Researcher: The target is the co-chaperonin GroES from Bacteroides fragilis: MNIKPLADRVLILPAPAEEKTIGGIIIPDTAKEKPLKGEVVAVGHGTKDEEMVLKAGDTVLYGKYAGTELEVEGTKYLIMRQSDVLAVLG

The starting binder is a nanobody: EVQLVESGGGLVQPGGSLTLSCAASGSISNAVLKAWYRQAPGKKRELVAGIFAFGDTRYADSVKGRFTISRDNAKNSVYLQMNSLRAEDTAVYYCAVRRFFRGEPHHWGQGTLVTVSS

Structure prediction before any mutation:
Amino acid sequence: MNIKPLADRVLILPAPAEEKTIGGIIIPDTAKEKPLKGEVVAVGHGTKDEEMVLKAGDTVLYGKYAGTELEVEGTKYLIMRQSDVLAVLG
Amino acid sequence: EVQLVESGGGLVQPGGSLTLSCAASGSISNAVLKAWYRQAPGKKRELVAGIFAFGDTRYADSVKGRFTISRDNAKNSVYLQMNSLRAEDTAVYYCAVRRFFRGEPHHWGQGTLVTVSS
């Protein structure tokens, strides 16, 4: 399946939940209120009013409830508007 | 386990061109990123070009406009067209695939040497 984000949307691969992988210890959900990391893997063409600044390969922060989850060939992605991304890291 | 084999490296004069090829022993269609990295003597391995699962590409600033990554999923292959080569492009070039979040390529080739010299 091939996916192309429309308009000002971006497709994000979430980072693994660090709390679930730290020494095998499961951390309660309340400890996960900080922003989440992901990697942009595809970007839309933008709109007249929203020029795309995100590019595939960018590492980003987004809110826990941002975007819509979708699964492609066993891999989970999020799709959201560029404006829903909080920051680009480094 | 997927094996990656690079080919196409060699000695070339400044301003010249080379095409690198990477053949995988099995399907790499589910990789999030298929990429070429390079490592020059005394330097860290760096991303040169990447192609993401749905076709988006990314290039290092130093090669943008000169190098082009492409893929052929039916042949389990990844290519790097290198034009307008410069002495600073001299390095061992590695094909790599990554299935998950950035930071851990799962499979690497053994590398192919590109030397750009008069």

Where does it sit?

Modeller: It covers target strands bearing Leu13, Glu39, Val41 and Asp58, along with neighbouring loops and the N-terminus, mainly through CDR2 and CDR3. Numbering is sequential along each chain. All structures and binding effects here are computed, with no experimental test behind them.

Researcher: With the starting design as the reference, what about tyrosine in place of Asn30, tryptophan in place of Arg58 and alanine in place of Arg98?

Modeller: Asn30 in CDR1 grazes target Glu73. Arg58 in CDR2 hydrogen-bonds to the target's Ala56 backbone and forms a salt bridge with its Asp58, while Arg98 in CDR3 pairs with its Glu39. The mutant is expected to reduce affinity greatly and has no reliable pose. Losing the salt bridges is a plausible cause, though the mutations cannot be separated.

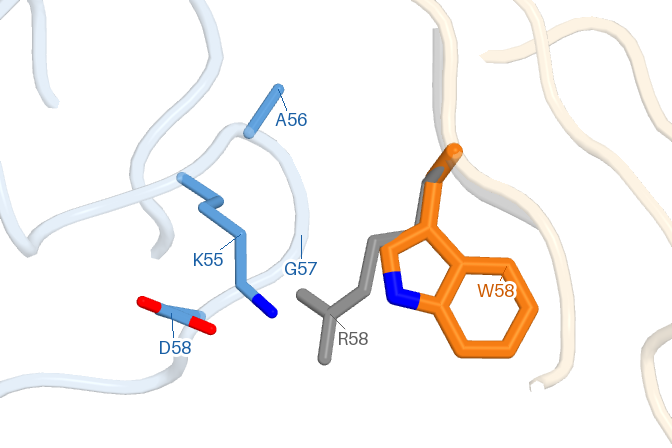
Tryptophan (orange) in place of binder Arg58 (gray), overlaid on the reference pose, with target Lys55 through Asp58 in blue. The close-ups each come from a single predicted structure, whose polar contacts are dashed; only those that persist from model to model count as bonds in the text.

Researcher: And tyrosine in place of Phe54, proline in place of Phe101 and leucine in place of Arg102?

Modeller: Phe54 in CDR2 nestles among target Met1, Asn2, Ile3, Leu11, Val72 and Tyr77. In CDR3, Phe101 covers target Pro14 through Pro16 and Lys37 through Glu39, and Arg102 hydrogen-bonds to target Thr59. This combination is predicted to diminish binding sharply, leaving the placement uncertain. A hydroxyl in a greasy pocket, a proline-constrained loop or the lost hydrogen bond could each contribute.

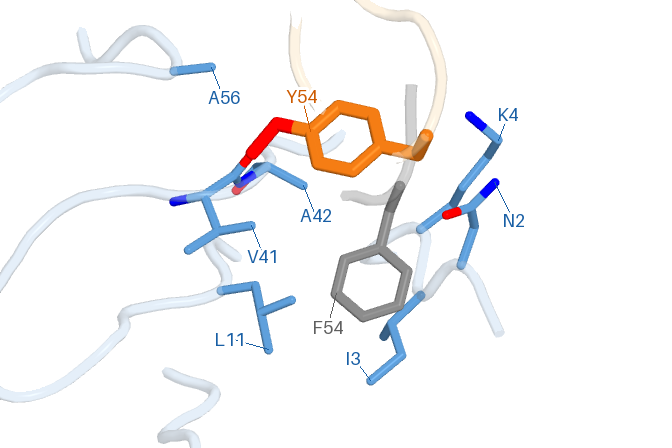
Tyrosine in place of binder Phe54, with target residues including Ile3, Leu11 and Val41.

Researcher: What does leucine in place of Phe52 do alone?

Modeller: That CDR2 ring rests on target Val41, Ala56 and Gly57. Leucine is expected to reduce affinity severely, and no dependable complex emerges. Being hydrophobic is apparently insufficient; this surface may need a broad, flat ring.

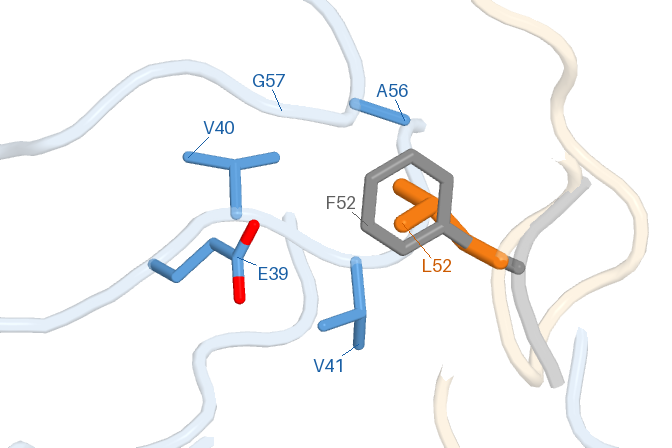
Leucine in place of binder Phe52, overlaid on the reference pose beside target Val41, Ala56 and Gly57.

Researcher: How about alanine in place of Val32, glycine in place of Asp56 and glutamate in place of Arg58?

Modeller: Val32 in CDR1 leans on target Leu13. Asp56 in CDR2 lies against target Ala42 and Ala56 and hydrogen-bonds to the Val43 backbone, while Arg58 pairs with target Asp58. Together the mutations are predicted to diminish binding greatly. There is no trustworthy pose, but trimming side chains while reversing a charge probably removes support across the site.

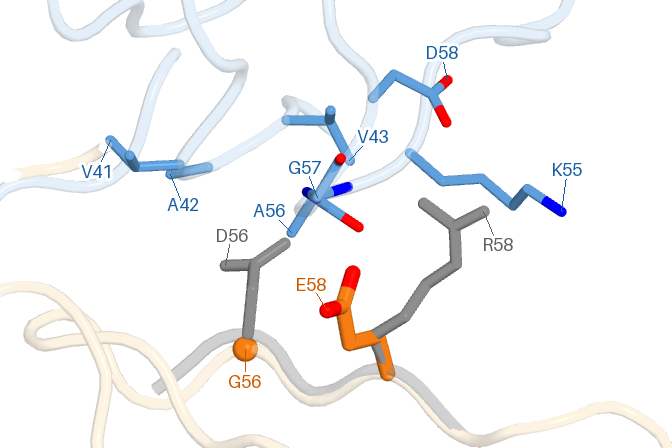
Glycine and glutamate in place of binder Asp56 and Arg58, overlaid on the reference pose near target Val43, Ala56 and Asp58.

Researcher: What about tyrosine in place of Phe101?

Modeller: The phenylalanine spans the target stretches Pro14 through Pro16 and Lys37 through Glu39. Tyrosine is expected to enhance affinity, and this mutant becomes the reference. Its ring keeps most of that footprint, gaining target Leu13 and losing Lys37. No hydrogen bond appears for the hydroxyl, so altered packing is the likelier explanation.

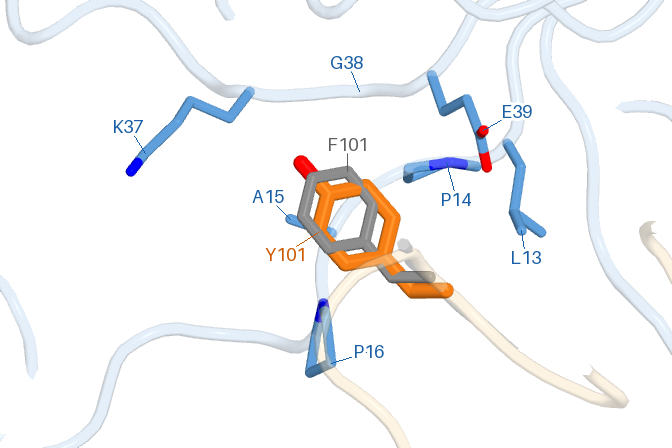
Tyrosine in place of binder Phe101, with target Leu13 through Pro16 and Lys37 through Glu39.

Researcher: And glutamate in place of Arg58, by itself?

Modeller: Here the arginine bonds to target Asp58 and the Ala56 backbone, though it also lies near the target's positive Lys55. The reversal is predicted to diminish binding steeply, with no settled pose. Glutamate cannot donate that hydrogen bond and probably repels target Asp58, outweighing any attraction to Lys55.

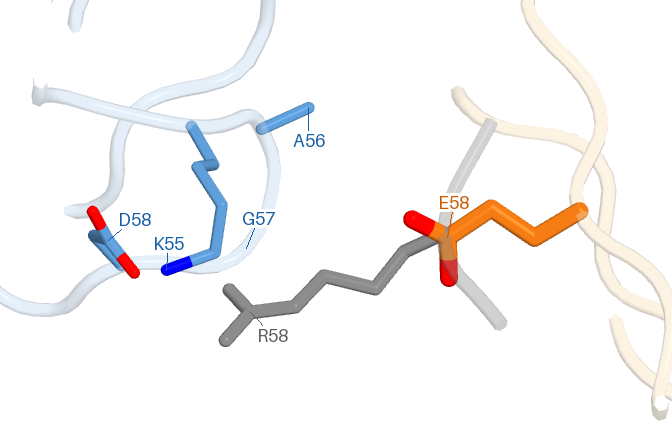
Glutamate in place of binder Arg58, with target Lys55 through Asp58.

Researcher: What happens with isoleucine in place of Ala53?

Modeller: This CDR2 alanine makes no consistent contact. The mutation is predicted to boost binding, so Ile53 joins Tyr101 in the reference. It brushes target Met1, Asn2 and Tyr77, and binder Arg58 no longer sits close to target Lys55. The branched side chain may fill space or steady the loop, but such light contacts leave the reason uncertain.

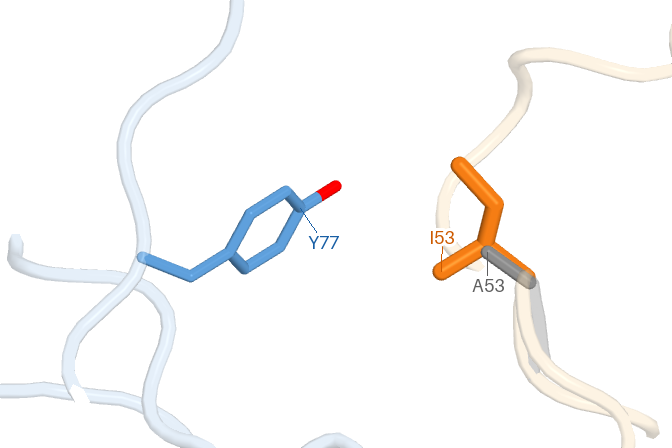
Isoleucine in place of binder Ala53, with target Tyr77.

Researcher: Consider histidine in place of Val32, lysine in place of Arg58 and glutamine in place of Arg102.

Modeller: Val32 meets target Leu13, and Arg58 holds target Ala56 and Asp58. In this reference, Arg102 lies against target Glu39 in a salt bridge and hydrogen-bonds to target Thr59 and the Gly57 backbone. The mutant is expected to reduce affinity greatly. His32 keeps Leu13 and adds packing and a hydrogen bond with target Tyr77, but Lys58 has no lasting contact and Gln102 retains only Thr59. Binder Lys64 also moves clear of target Lys55. The lost arginine interactions seem to outweigh these gains, perhaps because neither replacement offers arginine's spread of hydrogen-bond donors.

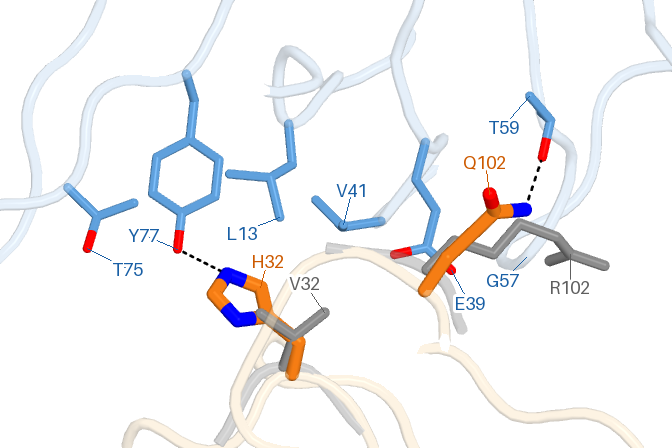
Glutamine and histidine in place of binder Arg102 and Val32, with target residues including Leu13, Glu39, Thr59 and Tyr77.

Researcher: What about alanine in place of Tyr101?

Modeller: The tyrosine covers target Leu13 through Pro16, Gly38 and Glu39. Alanine is predicted to diminish binding. It reaches only Leu13, which suggests that a methyl group leaves too much of this patch uncovered.

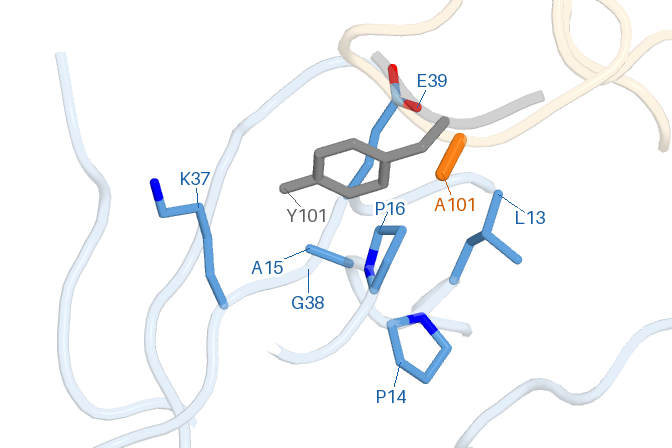
Alanine in place of binder Tyr101, with target Leu13 through Pro16 and Lys37 through Glu39.

Researcher: And asparagine in place of Asp56?

Modeller: Besides touching target Ala42 and Ala56 and bonding to the Val43 backbone, the aspartate forms a salt bridge with target Lys4 in this reference. Asparagine is expected to reduce affinity sharply. Only the Ala42 contact survives. Since the side chains are similar in size, the carboxylate probably matters, both for its charge and as a strong hydrogen-bond acceptor.

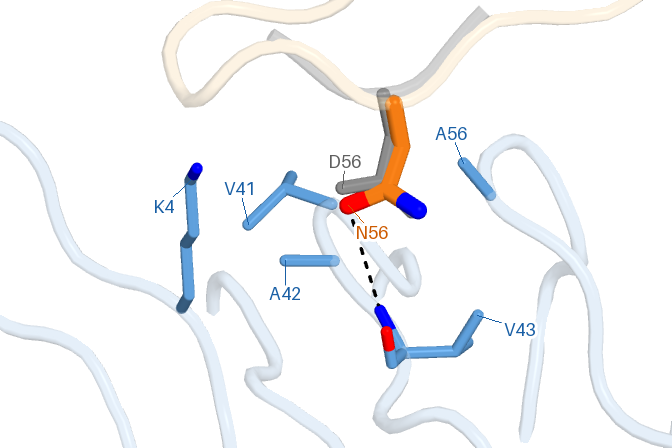
Asparagine in place of binder Asp56, with target residues including Lys4, Ala42 and Val43.

Researcher: How does leucine in place of Ile53 fare?

Modeller: Isoleucine lightly contacts target Met1, Asn2 and Tyr77. Its isomer is predicted to diminish binding. Leucine skims only Tyr77, so branching close to the backbone may suit this spot better.

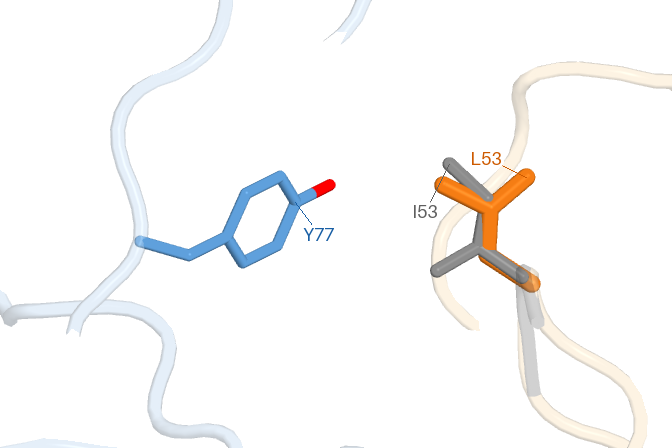
Leucine in place of binder Ile53, with target Tyr77.

Researcher: What of phenylalanine in place of Asp56, leucine in place of Arg58 and tyrosine in place of Phe100?

Modeller: Asp56 makes polar links to target Lys4 and Val43, and Arg58 to target Ala56 and Asp58. Phe100 in CDR3 just reaches target Leu13. These mutations are expected to reduce affinity severely, and the binder's position is unresolved. Stripping those polar links from CDR2 is a likely cause, although no mutation is isolated here.

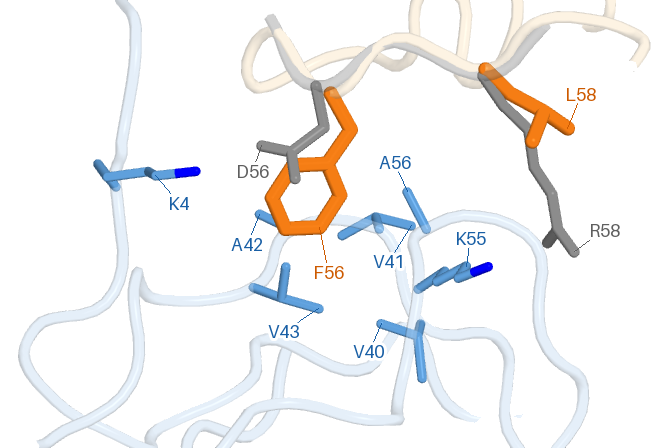
Phenylalanine and leucine in place of binder Asp56 and Arg58, overlaid on the reference pose near target Lys4, Val43 and Ala56.

Researcher: Take isoleucine in place of Phe52, valine in place of Ile53 and glycine in place of Phe100.

Modeller: Phe52 lies on target Val41, Ala56 and Gly57. Ile53 grazes the target's N-terminus and Tyr77, and Phe100 its Leu13. The set is predicted to diminish binding greatly, without a credible pose. Losing the ring at binder position 52 could suffice, judging by leucine there, but the other mutations may contribute.

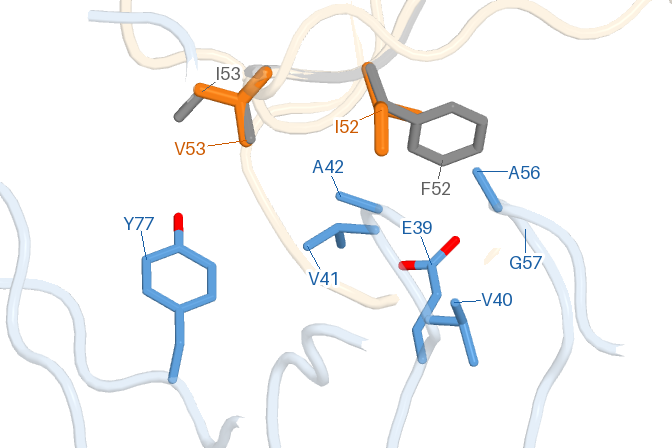
Isoleucine and valine in place of binder Phe52 and Ile53, overlaid on the reference pose near target Val41, Gly57 and Tyr77.

Researcher: And isoleucine in place of Val32, glycine in place of Phe100 and phenylalanine in place of Tyr101?

Modeller: All of the old residues touch target Leu13, Phe100 only faintly, and Tyr101 extends over target Pro14 through Pro16, Gly38 and Glu39. This mutant is expected to enhance affinity and becomes the reference. Ile32 stays on Leu13, Gly100 lightly meets Leu13 and Glu39, and Phe101 trades Leu13 for target Lys37. Binder Arg102 loses its salt bridge with Glu39. Fuller packing by isoleucine or a more flexible CDR3 might help, but the contacts neither clearly explain the gain nor assign it to one mutation.

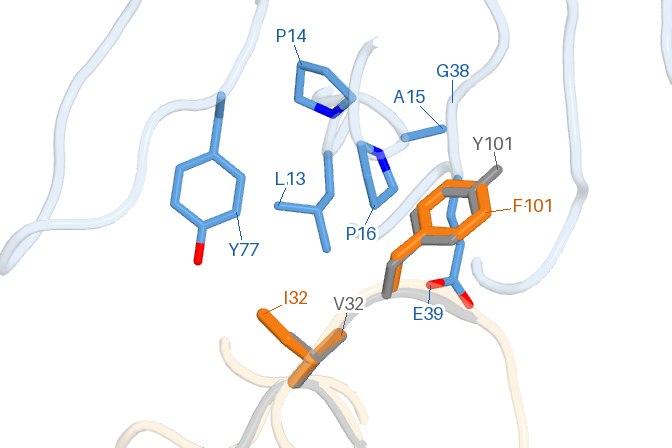
Phenylalanine and isoleucine in place of binder Tyr101 and Val32, with target residues including Leu13, Pro16, Glu39 and Tyr77.

Researcher: What about phenylalanine in place of Asp56, alone?

Modeller: The aspartate now touches target Ala42 and Ala56 and bonds to the Val43 backbone, without the Lys4 salt bridge. The mutation is predicted to diminish binding. The ring settles against target Pro5, Ala42 and Val43, which may partly repay the lost hydrogen bond.

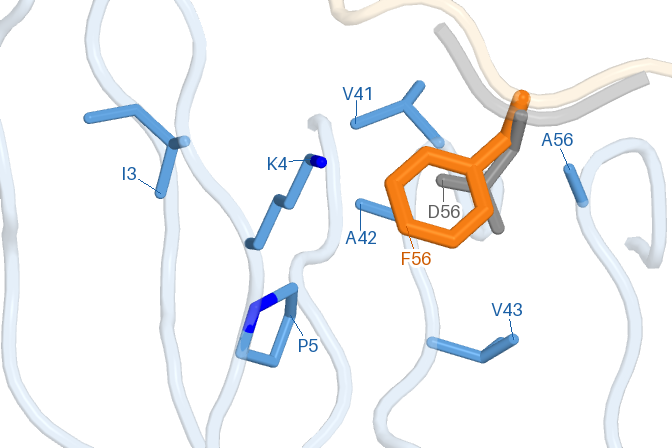
Phenylalanine in place of binder Asp56, with target residues including Pro5, Ala42 and Val43.

Researcher: And proline in place of Phe54?

Modeller: That ring fills the pocket between the target's N-terminal residues and its Leu11, Val72 and Tyr77. Proline is expected to reduce affinity drastically, and no convincing pose remains. It probably leaves the pocket largely empty and may distort CDR2.

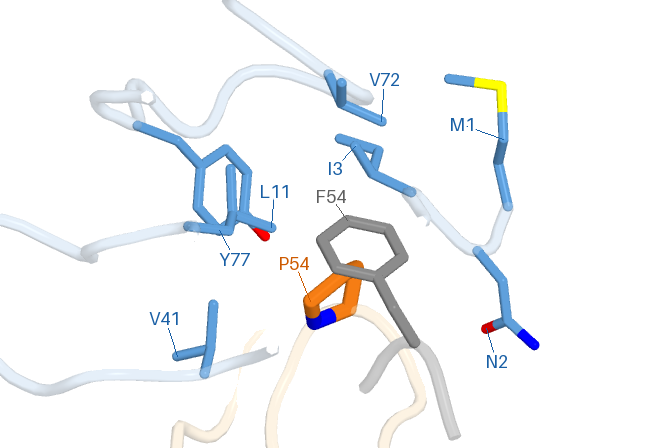
Proline in place of binder Phe54, overlaid on the reference pose near target Ile3, Leu11, Val72 and Tyr77.

Researcher: Which design comes out best overall?

Modeller: The current reference, which differs from the start by Ile32, Ile53 and Gly100. Together these are predicted to boost binding greatly. Its sequence is: EVQLVESGGGLVQPGGSLTLSCAASGSISNAILKAWYRQAPGKKRELVAGIFIFGDTRYADSVKGRFTISRDNAKNSVYLQMNSLRAEDTAVYYCAVRRGFRGEPHHWGQGTLVTVSS

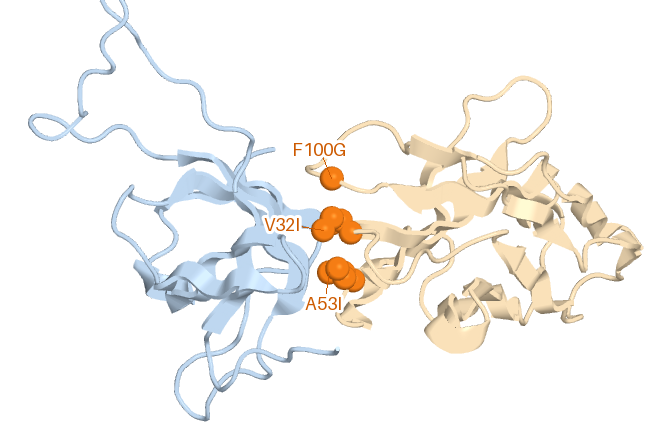
The whole final complex, with the target pale blue, the binder pale orange and side chains that differ from the start as orange spheres.

Researcher: What does this target want from a binder?

Modeller: The predictions favor aromatic packing surrounded by specific polar contacts. In the confidently modelled final interface, binder Phe52 lies on target Val41, Phe54 fills the pocket by the target's N-terminus, and Phe101 covers the patch around target Pro14, where tyrosine also fits.

Around those rings, they favor binder Asp56 for the target's Val43 backbone, Arg58 for its Asp58 and Ala56, and Arg98 and Arg102 near its Glu39, though the evidence for those CDR3 arginines comes from combined mutations. Isoleucine is preferred at binder position 53, while Ile32 and Gly100 are supported only as a set with Phe101.

The predictions argue against non-aromatic replacements at binder positions 52, 54 and 101, removing the charge at 56 and reversing it at 58. Even modest-looking swaps, such as leucine in place of Phe52 or asparagine in place of Asp56, are expected to reduce affinity greatly.